Side-chain replacements in a minibinder against a Dysgonomonas cupin domain-containing protein

The target was a cupin domain-containing protein from Dysgonomonas, possibly a single domain of it.

Target sequence: MDKISSKPFFISNQEPVYTIDKGVTRQFIGYTNDLMTVKVMFEKGAIGYLHKHVHTQSAYIAAGKFEVMINGETKVLIAGDGFLAESNIEHGVVCLESGIIIDTFTPIRKDFYETIKE

Starting minibinder sequence: RPPPLSLVIVPSPDKPPDAKAHLKAMKAAAQIRKMLESGKLDLKGFPKEDFELVQVSDDQWDLVAKDGTLKVEATVSPELRGRMKKLRALLKQ

Predicted structure:
Amino acid sequence: MDKISSKPFFISNQEPVYTIDKGVTRQFIGYTNDLMTVKVMFEKGAIGYLHKHVHTQSAYIAAGKFEVMINGETKVLIAGDGFLAESNIEHGVVCLESGIIIDTFTPIRKDFYETIKE
Amino acid sequence: RPPPLSLVIVPSPDKPPDAKAHLKAMKAAAQIRKMLESGKLDLKGFPKEDFELVQVSDDQWDLVAKDGTLKVEATVSPELRGRMKKLRALLKQ
């Protein structure tokens, strides 16, 4: 695998914002082959559809309110809360109040990396 | 480790769900997982009026939303096939 490494600093108002889905945008905070952290911004009512992936995902709710399902169990999370989706554990989210989720994946989400424009 | 069961929500491209529809589907998926993993097929509180359980193949089942906005695609291991068939039968009662 080629060595992948982002810049050491993330300056939010200088970094590109990528549209992911209706009411969902993403910025890349930092990554290497070993991990990737992204900032995901959700409008009220926006959906992170129930799915799974091989990557372990650790998520932090930086702002807003979300209803989150992990492996069939649901909770409402607010700023300061978080969740863990281990490898291949189903998870989904619904944004109840506009907010921000900080997601870290290990290993890198190469599918996300491949969307990056120079 | 429990037998493999995969539950994924696929939105309709023509008429995607709103947040309420997705929440209902997530909760329905959670109930299916709980019933299939435990073997206790208790339909109390299951939204049977909003979904139809359709067998696509031996190991592929869809919980199709009647409002046309989404489906829950279920991939079911051989160990759970019988329980899924019983669940469909109970939902038709």

Every structure and binding outcome described here was computed rather than measured.

The first mutant changed H to M at position 22, in the binder's first helix. The histidine lay against target residues I47, Y49 and V94 and formed a hydrogen bond to the backbone of L50. Predicted binding was weaker than for the starting design, and the mutant could not be placed reliably on the target. Methionine has neither a ring nor a polar group suited to that bond, and either loss may have mattered.

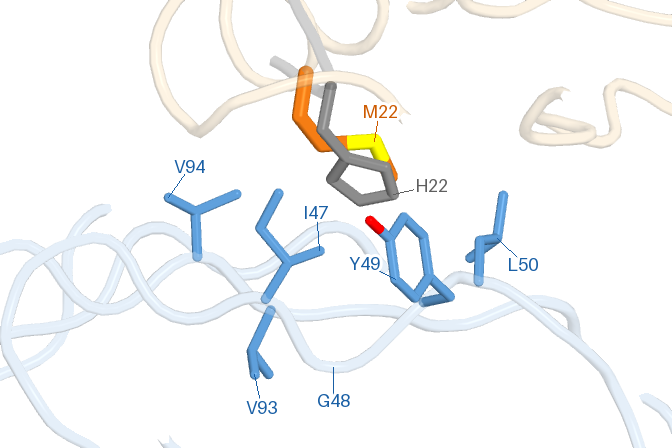
H to M at binder position 22, near target I47, Y49, L50 and V94, with the old side chain gray, the new one orange and target residues blue. Only one of the repeated predictions is pictured each time, with dashes for its possible hydrogen bonds; the text counts only contacts that most of the models share.

The second mutant, also made from the starting design, combined H to Y at position 22 with K to R at position 27, where the lysine formed a salt bridge with target E67. It scored above the start and became the best design so far. Y22 kept the histidine's contacts, including the hydrogen bond, while R27 kept the salt bridge and also rested against E67. Elsewhere, binder L23 reached target L96 and binder R33 reached target G72, but binder L7 and I9 lost their backbone hydrogen bonds to the target, and binder P17 left target Y49. Larger side chains with the same bonding abilities may have fitted more closely, although the two replacements could not be credited separately.

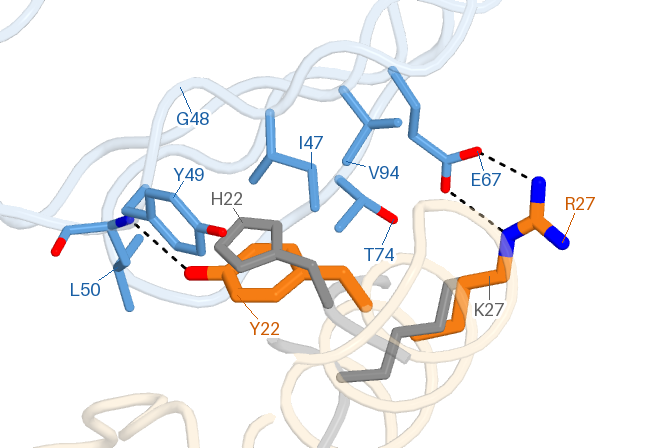
H to Y at position 22 and K to R at position 27, with target I47, Y49, L50, E67 and V94.

Onto this design went L to F at position 7, A to W at position 19 and A to K at position 21. L7, in the first strand, only grazed target L50; in the helix, A19 touched target G45 and A21 had no stable contact. Predicted binding grew stronger, and all three were carried forward. F7 met target G72, W19 spread across target K44, G45, I47 and V94, and K21 made no lasting contact. Binder M26 also gained target V94, while binder L23 lost L96. The broad tryptophan ring plausibly covered surface that alanine had left exposed, but its contribution was not isolated.

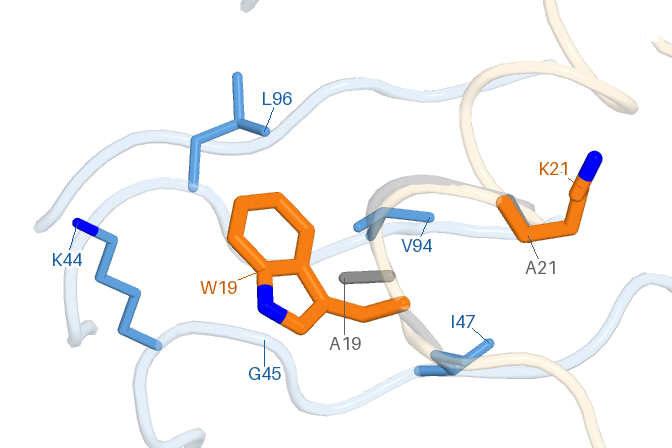
A to W at position 19 and A to K at position 21, with target K44, G45, I47 and V94.

The next mutant paired L to G at position 23 with M to F at position 26. Both original helix residues touched target E67 and V94, and M26 also touched target M69. It scored far below the best design so far and gave no dependable binding arrangement. Glycine removes a hydrophobic side chain and tends to destabilize helices, while a rigid phenylalanine might not fit where methionine could bend.

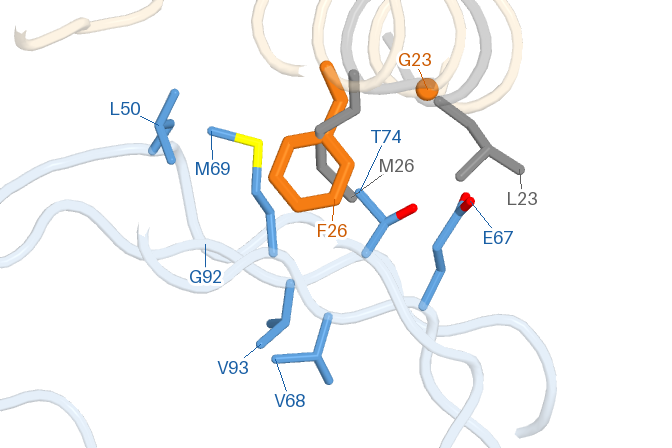
L to G at position 23 and M to F at position 26, with target L50, E67, M69 and T74.

F to M at position 7 was then tried with Y to H at position 22. F7 lay on target G72, and Y22 bridged target I47, Y49, L50 and V94. Predicted binding was much weaker, and the binder's placement became uncertain. Histidine had supported an interface in the starting design, so it was not inherently incompatible with this site. The smaller ring, the loss of F7 or both could have been responsible.

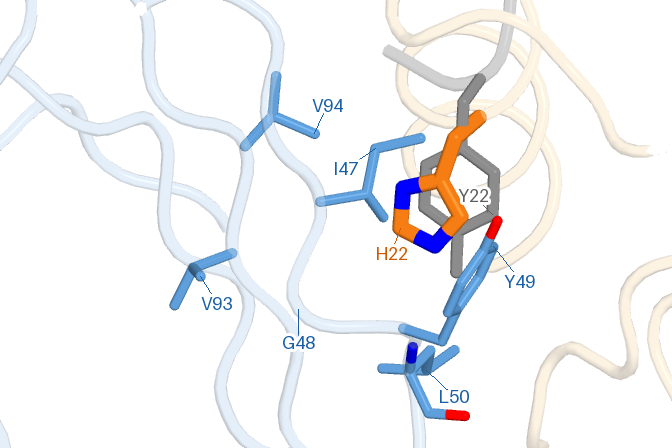
Y to H at position 22, with target I47, Y49, L50 and V94.

Another mutant carried F to M at position 7, P to E at position 13 and W to A at position 19. These removed the ring on target G72, a loop proline without stable target contacts, and the ring covering target K44, G45, I47 and V94. The mutant fell far below the best design so far, with no trustworthy model of the complex. Losing the tryptophan's surface was a plausible cause, but methionine at position 7 was shared with the preceding mutant and remained a suspect too.

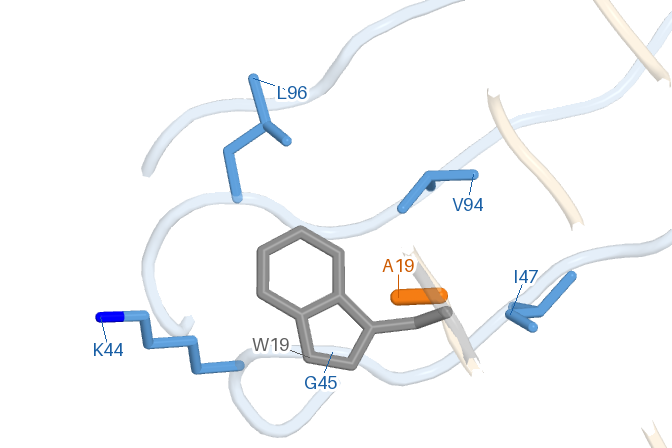
W to A at position 19, with target K44, G45, I47 and V94.

S to V at position 6 was combined with A to G at position 30. The strand serine lightly brushed target E90, and the helix alanine sat against target T74. This pair gave much weaker predicted binding. V6 still only brushed E90, whereas G30 lost T74 and made marginal contact with target M69 and G72. Removing the methyl group may have loosened both the interface and the helix, although an effect of the valine could not be excluded.

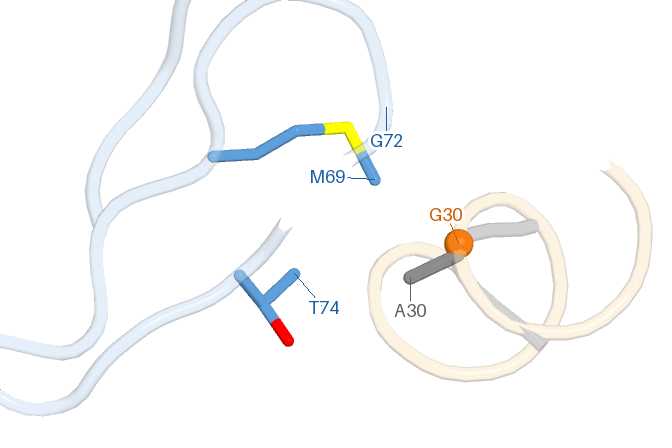
A to G at position 30, with target M69, G72 and T74.

The following mutant changed I to V at position 9, which touched target L50, and A to Q at position 30, which touched target T74. It scored below the best design so far. The binder shifted: V9 contacted target Y49 and L50 and formed a backbone hydrogen bond with L50, while Q30 met target M69 and bonded to the backbone of G72. Binder F7, P17 and W19 gained contacts, but W19 lost target K44, and binder M26 lost target E67 and V94. The new hydrogen bonds apparently did not compensate for the disturbed helix packing.

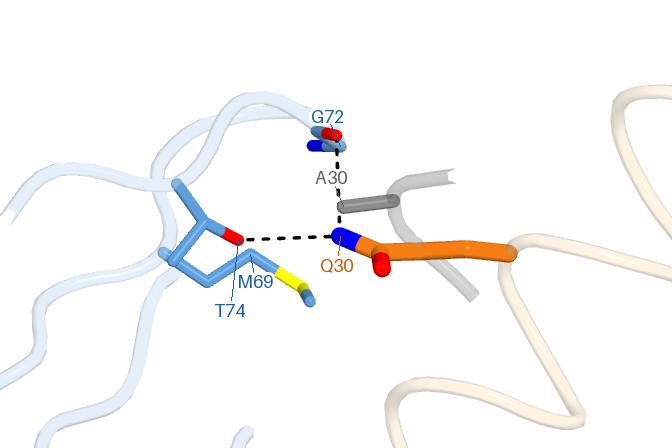
A to Q at position 30, with target M69, G72 and T74.

Next came I to L at position 9, Y to F at position 22 and A to T at position 30. I9 and A30 contacted target L50 and T74, respectively, and Y22 supplied both a ring and a hydrogen bond to the L50 backbone. Although the changes were chemically modest, predicted binding was far weaker, and no reliable interface emerged. Phenylalanine lacks the hydroxyl needed for that bond, leucine branches differently from isoleucine, and threonine is less suited to a helix than alanine. Any of these could have contributed.

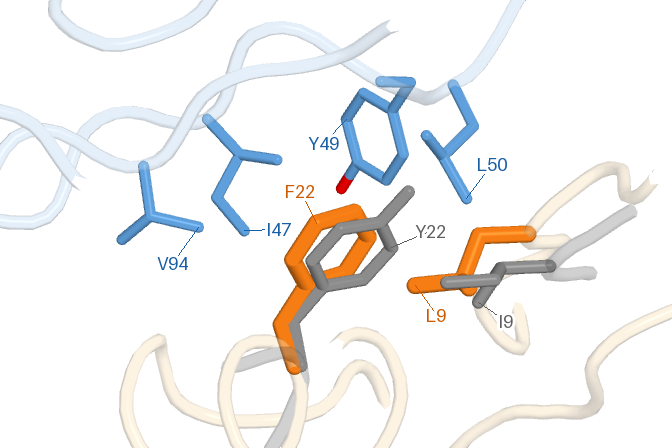
Y to F at position 22 and I to L at position 9, with target I47, Y49, L50 and V94.

A further mutant brought together Y to Q at position 22, L to F at position 23 and R to A at position 27. The original residues covered the target patch around I47 and Y49, touched V94, and made the salt bridge with E67. It scored well below the best design so far, and its position on the target was unresolved. Glutamine can donate a hydrogen bond, but any such benefit seemed insufficient with the tyrosine ring gone, position 23 enlarged and the charge pair removed.

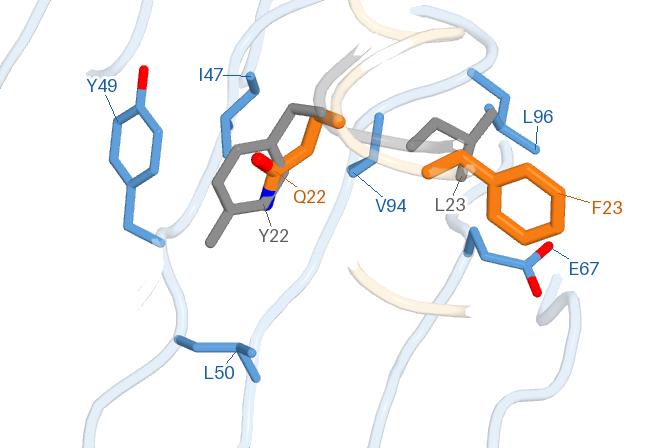
Y to Q at position 22 and L to F at position 23, with target I47, Y49, L50, E67 and V94.

V to A at position 8 was tested alone, at a strand residue that just grazed target L50. Predicted binding was stronger, making this mutant the best design so far. A8 made similarly faint contact with L50, so the contacts did not explain the gain.

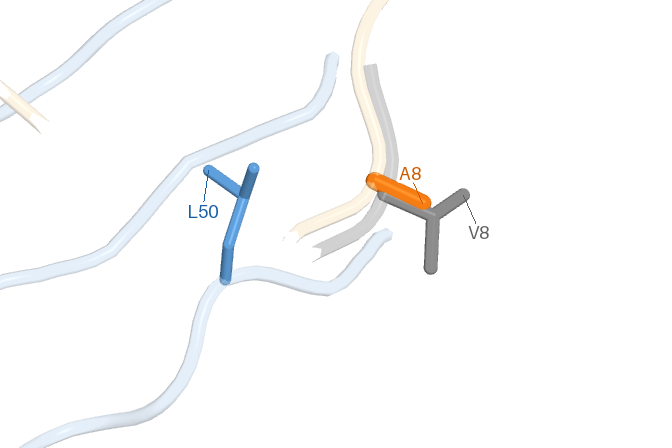
V to A at position 8, with target L50.

With A8 retained, the next replacement was K to V at position 24, a helix residue without stable target contacts. The mutant scored about level with the best design so far and was not kept. Valine did not engage the target either, suggesting that this charge mattered little to the interface.

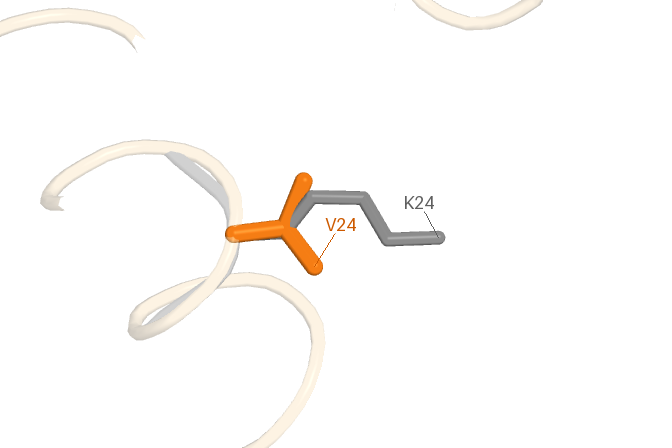
K to V at position 24, with no target residue close enough to be drawn.

T to S at position 69 altered a binder loop residue that had no persistent contact with the target. Predicted binding was essentially unchanged, and threonine was retained. The serine likewise stayed clear of the interface, where the missing methyl group would probably have mattered more.

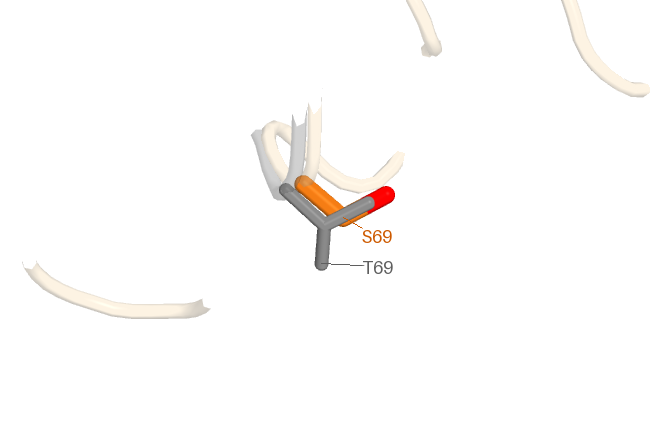
T to S at position 69, with no target residue near enough to show.

In the binder's third strand, W to Y at position 61 exchanged an aromatic residue that made no lasting target contact. The mutant scored much the same as the best design so far and was set aside. Y61 formed no contact either, and the fold presumably tolerated the smaller ring.

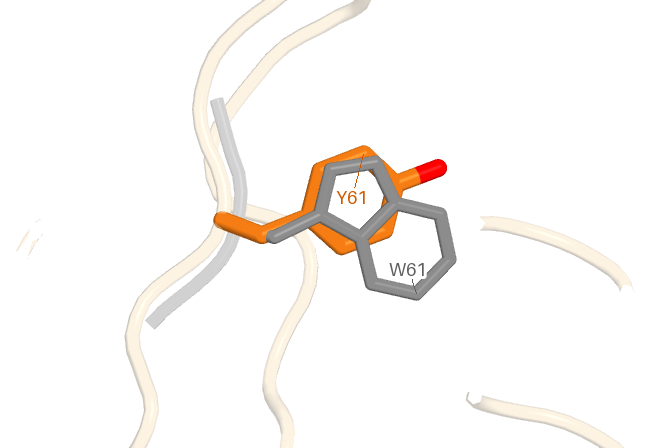
W to Y at position 61, with no target residue within drawing range.

R to S at position 1 was paired with E to Y at position 73, in the binder's fourth strand. Neither original residue touched the target consistently. There was no appreciable change in predicted binding, and the pair was not carried forward. Both new side chains also lacked stable contacts, which probably explained their small effect.

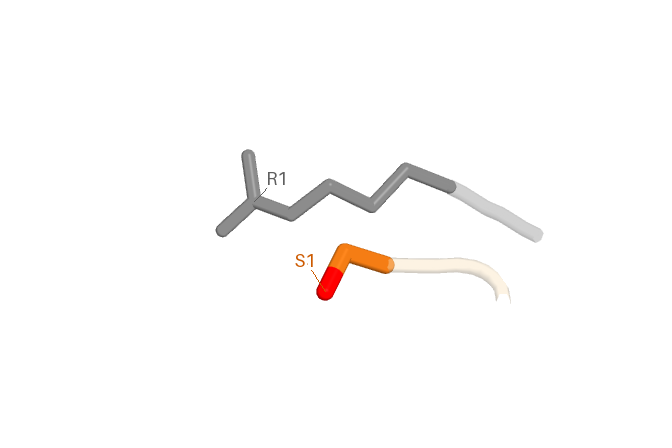
R to S at position 1, with no nearby target residue to display.

L to M at position 23 was made on its own, replacing the leucine that lay against target E67 and V94. Predicted binding was much weaker. M23 retained both contacts, and binder W19 gained target L96, but binder Y22 lost target V94. The longer, more flexible methionine may have disturbed its neighbor's fit, although these small contact changes did not fully account for so large a drop.

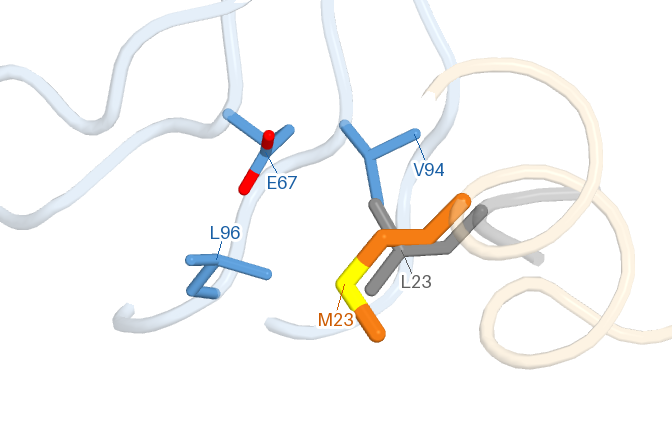
L to M at position 23, with target E67, V94 and L96.

The best design overall was therefore the mutant that added A8 to F7, W19, K21, Y22 and R27. It scored far above the starting design, and its interface was predicted with confidence.

Final minibinder sequence: RPPPLSFAIVPSPDKPPDWKKYLKAMRAAAQIRKMLESGKLDLKGFPKEDFELVQVSDDQWDLVAKDGTLKVEATVSPELRGRMKKLRALLKQ

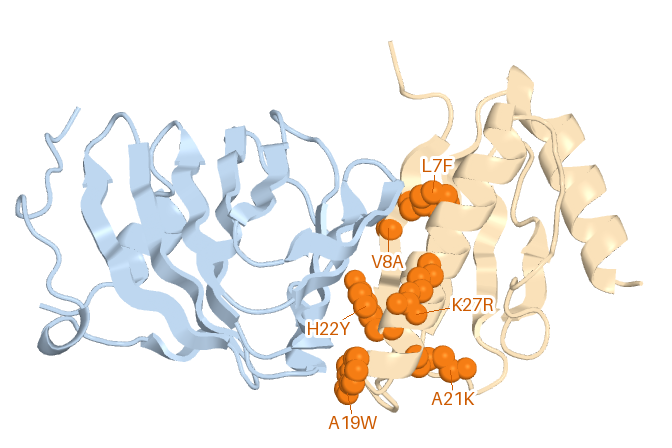
The final complex, with the target pale blue, the binder pale orange and side chains that differ from the start shown as orange spheres.

For this target, the predictions favored an interface carried mainly by the binder's first helix. They favored a broad aromatic at position 19, over target K44, G45, I47 and V94, and a hydrogen-bonding ring at position 22, against I47, Y49, V94 and the L50 backbone. Further along, the preferred residues were leucine at 23 and methionine at 26 beside target E67 and V94, a positive side chain at 27 to pair with E67, and a small alanine at 30 against T74. Binder R33 bonded to the backbone of target N71. On the first strand, binder F7, I9 and P11 contacted target G72, L50 and Y49, respectively, and alanine was favored over valine at position 8.

The clearest replacements to avoid were methionine at positions 22 and 23, each of which weakened predicted binding on its own. Removing the rings at 7 or 19, losing the charge at 27, or changing the size of residue 30 also accompanied weaker predictions, though only in combination with other replacements. The changes tried at positions 1, 24, 61, 69 and 73, outside the interface, made little predicted difference.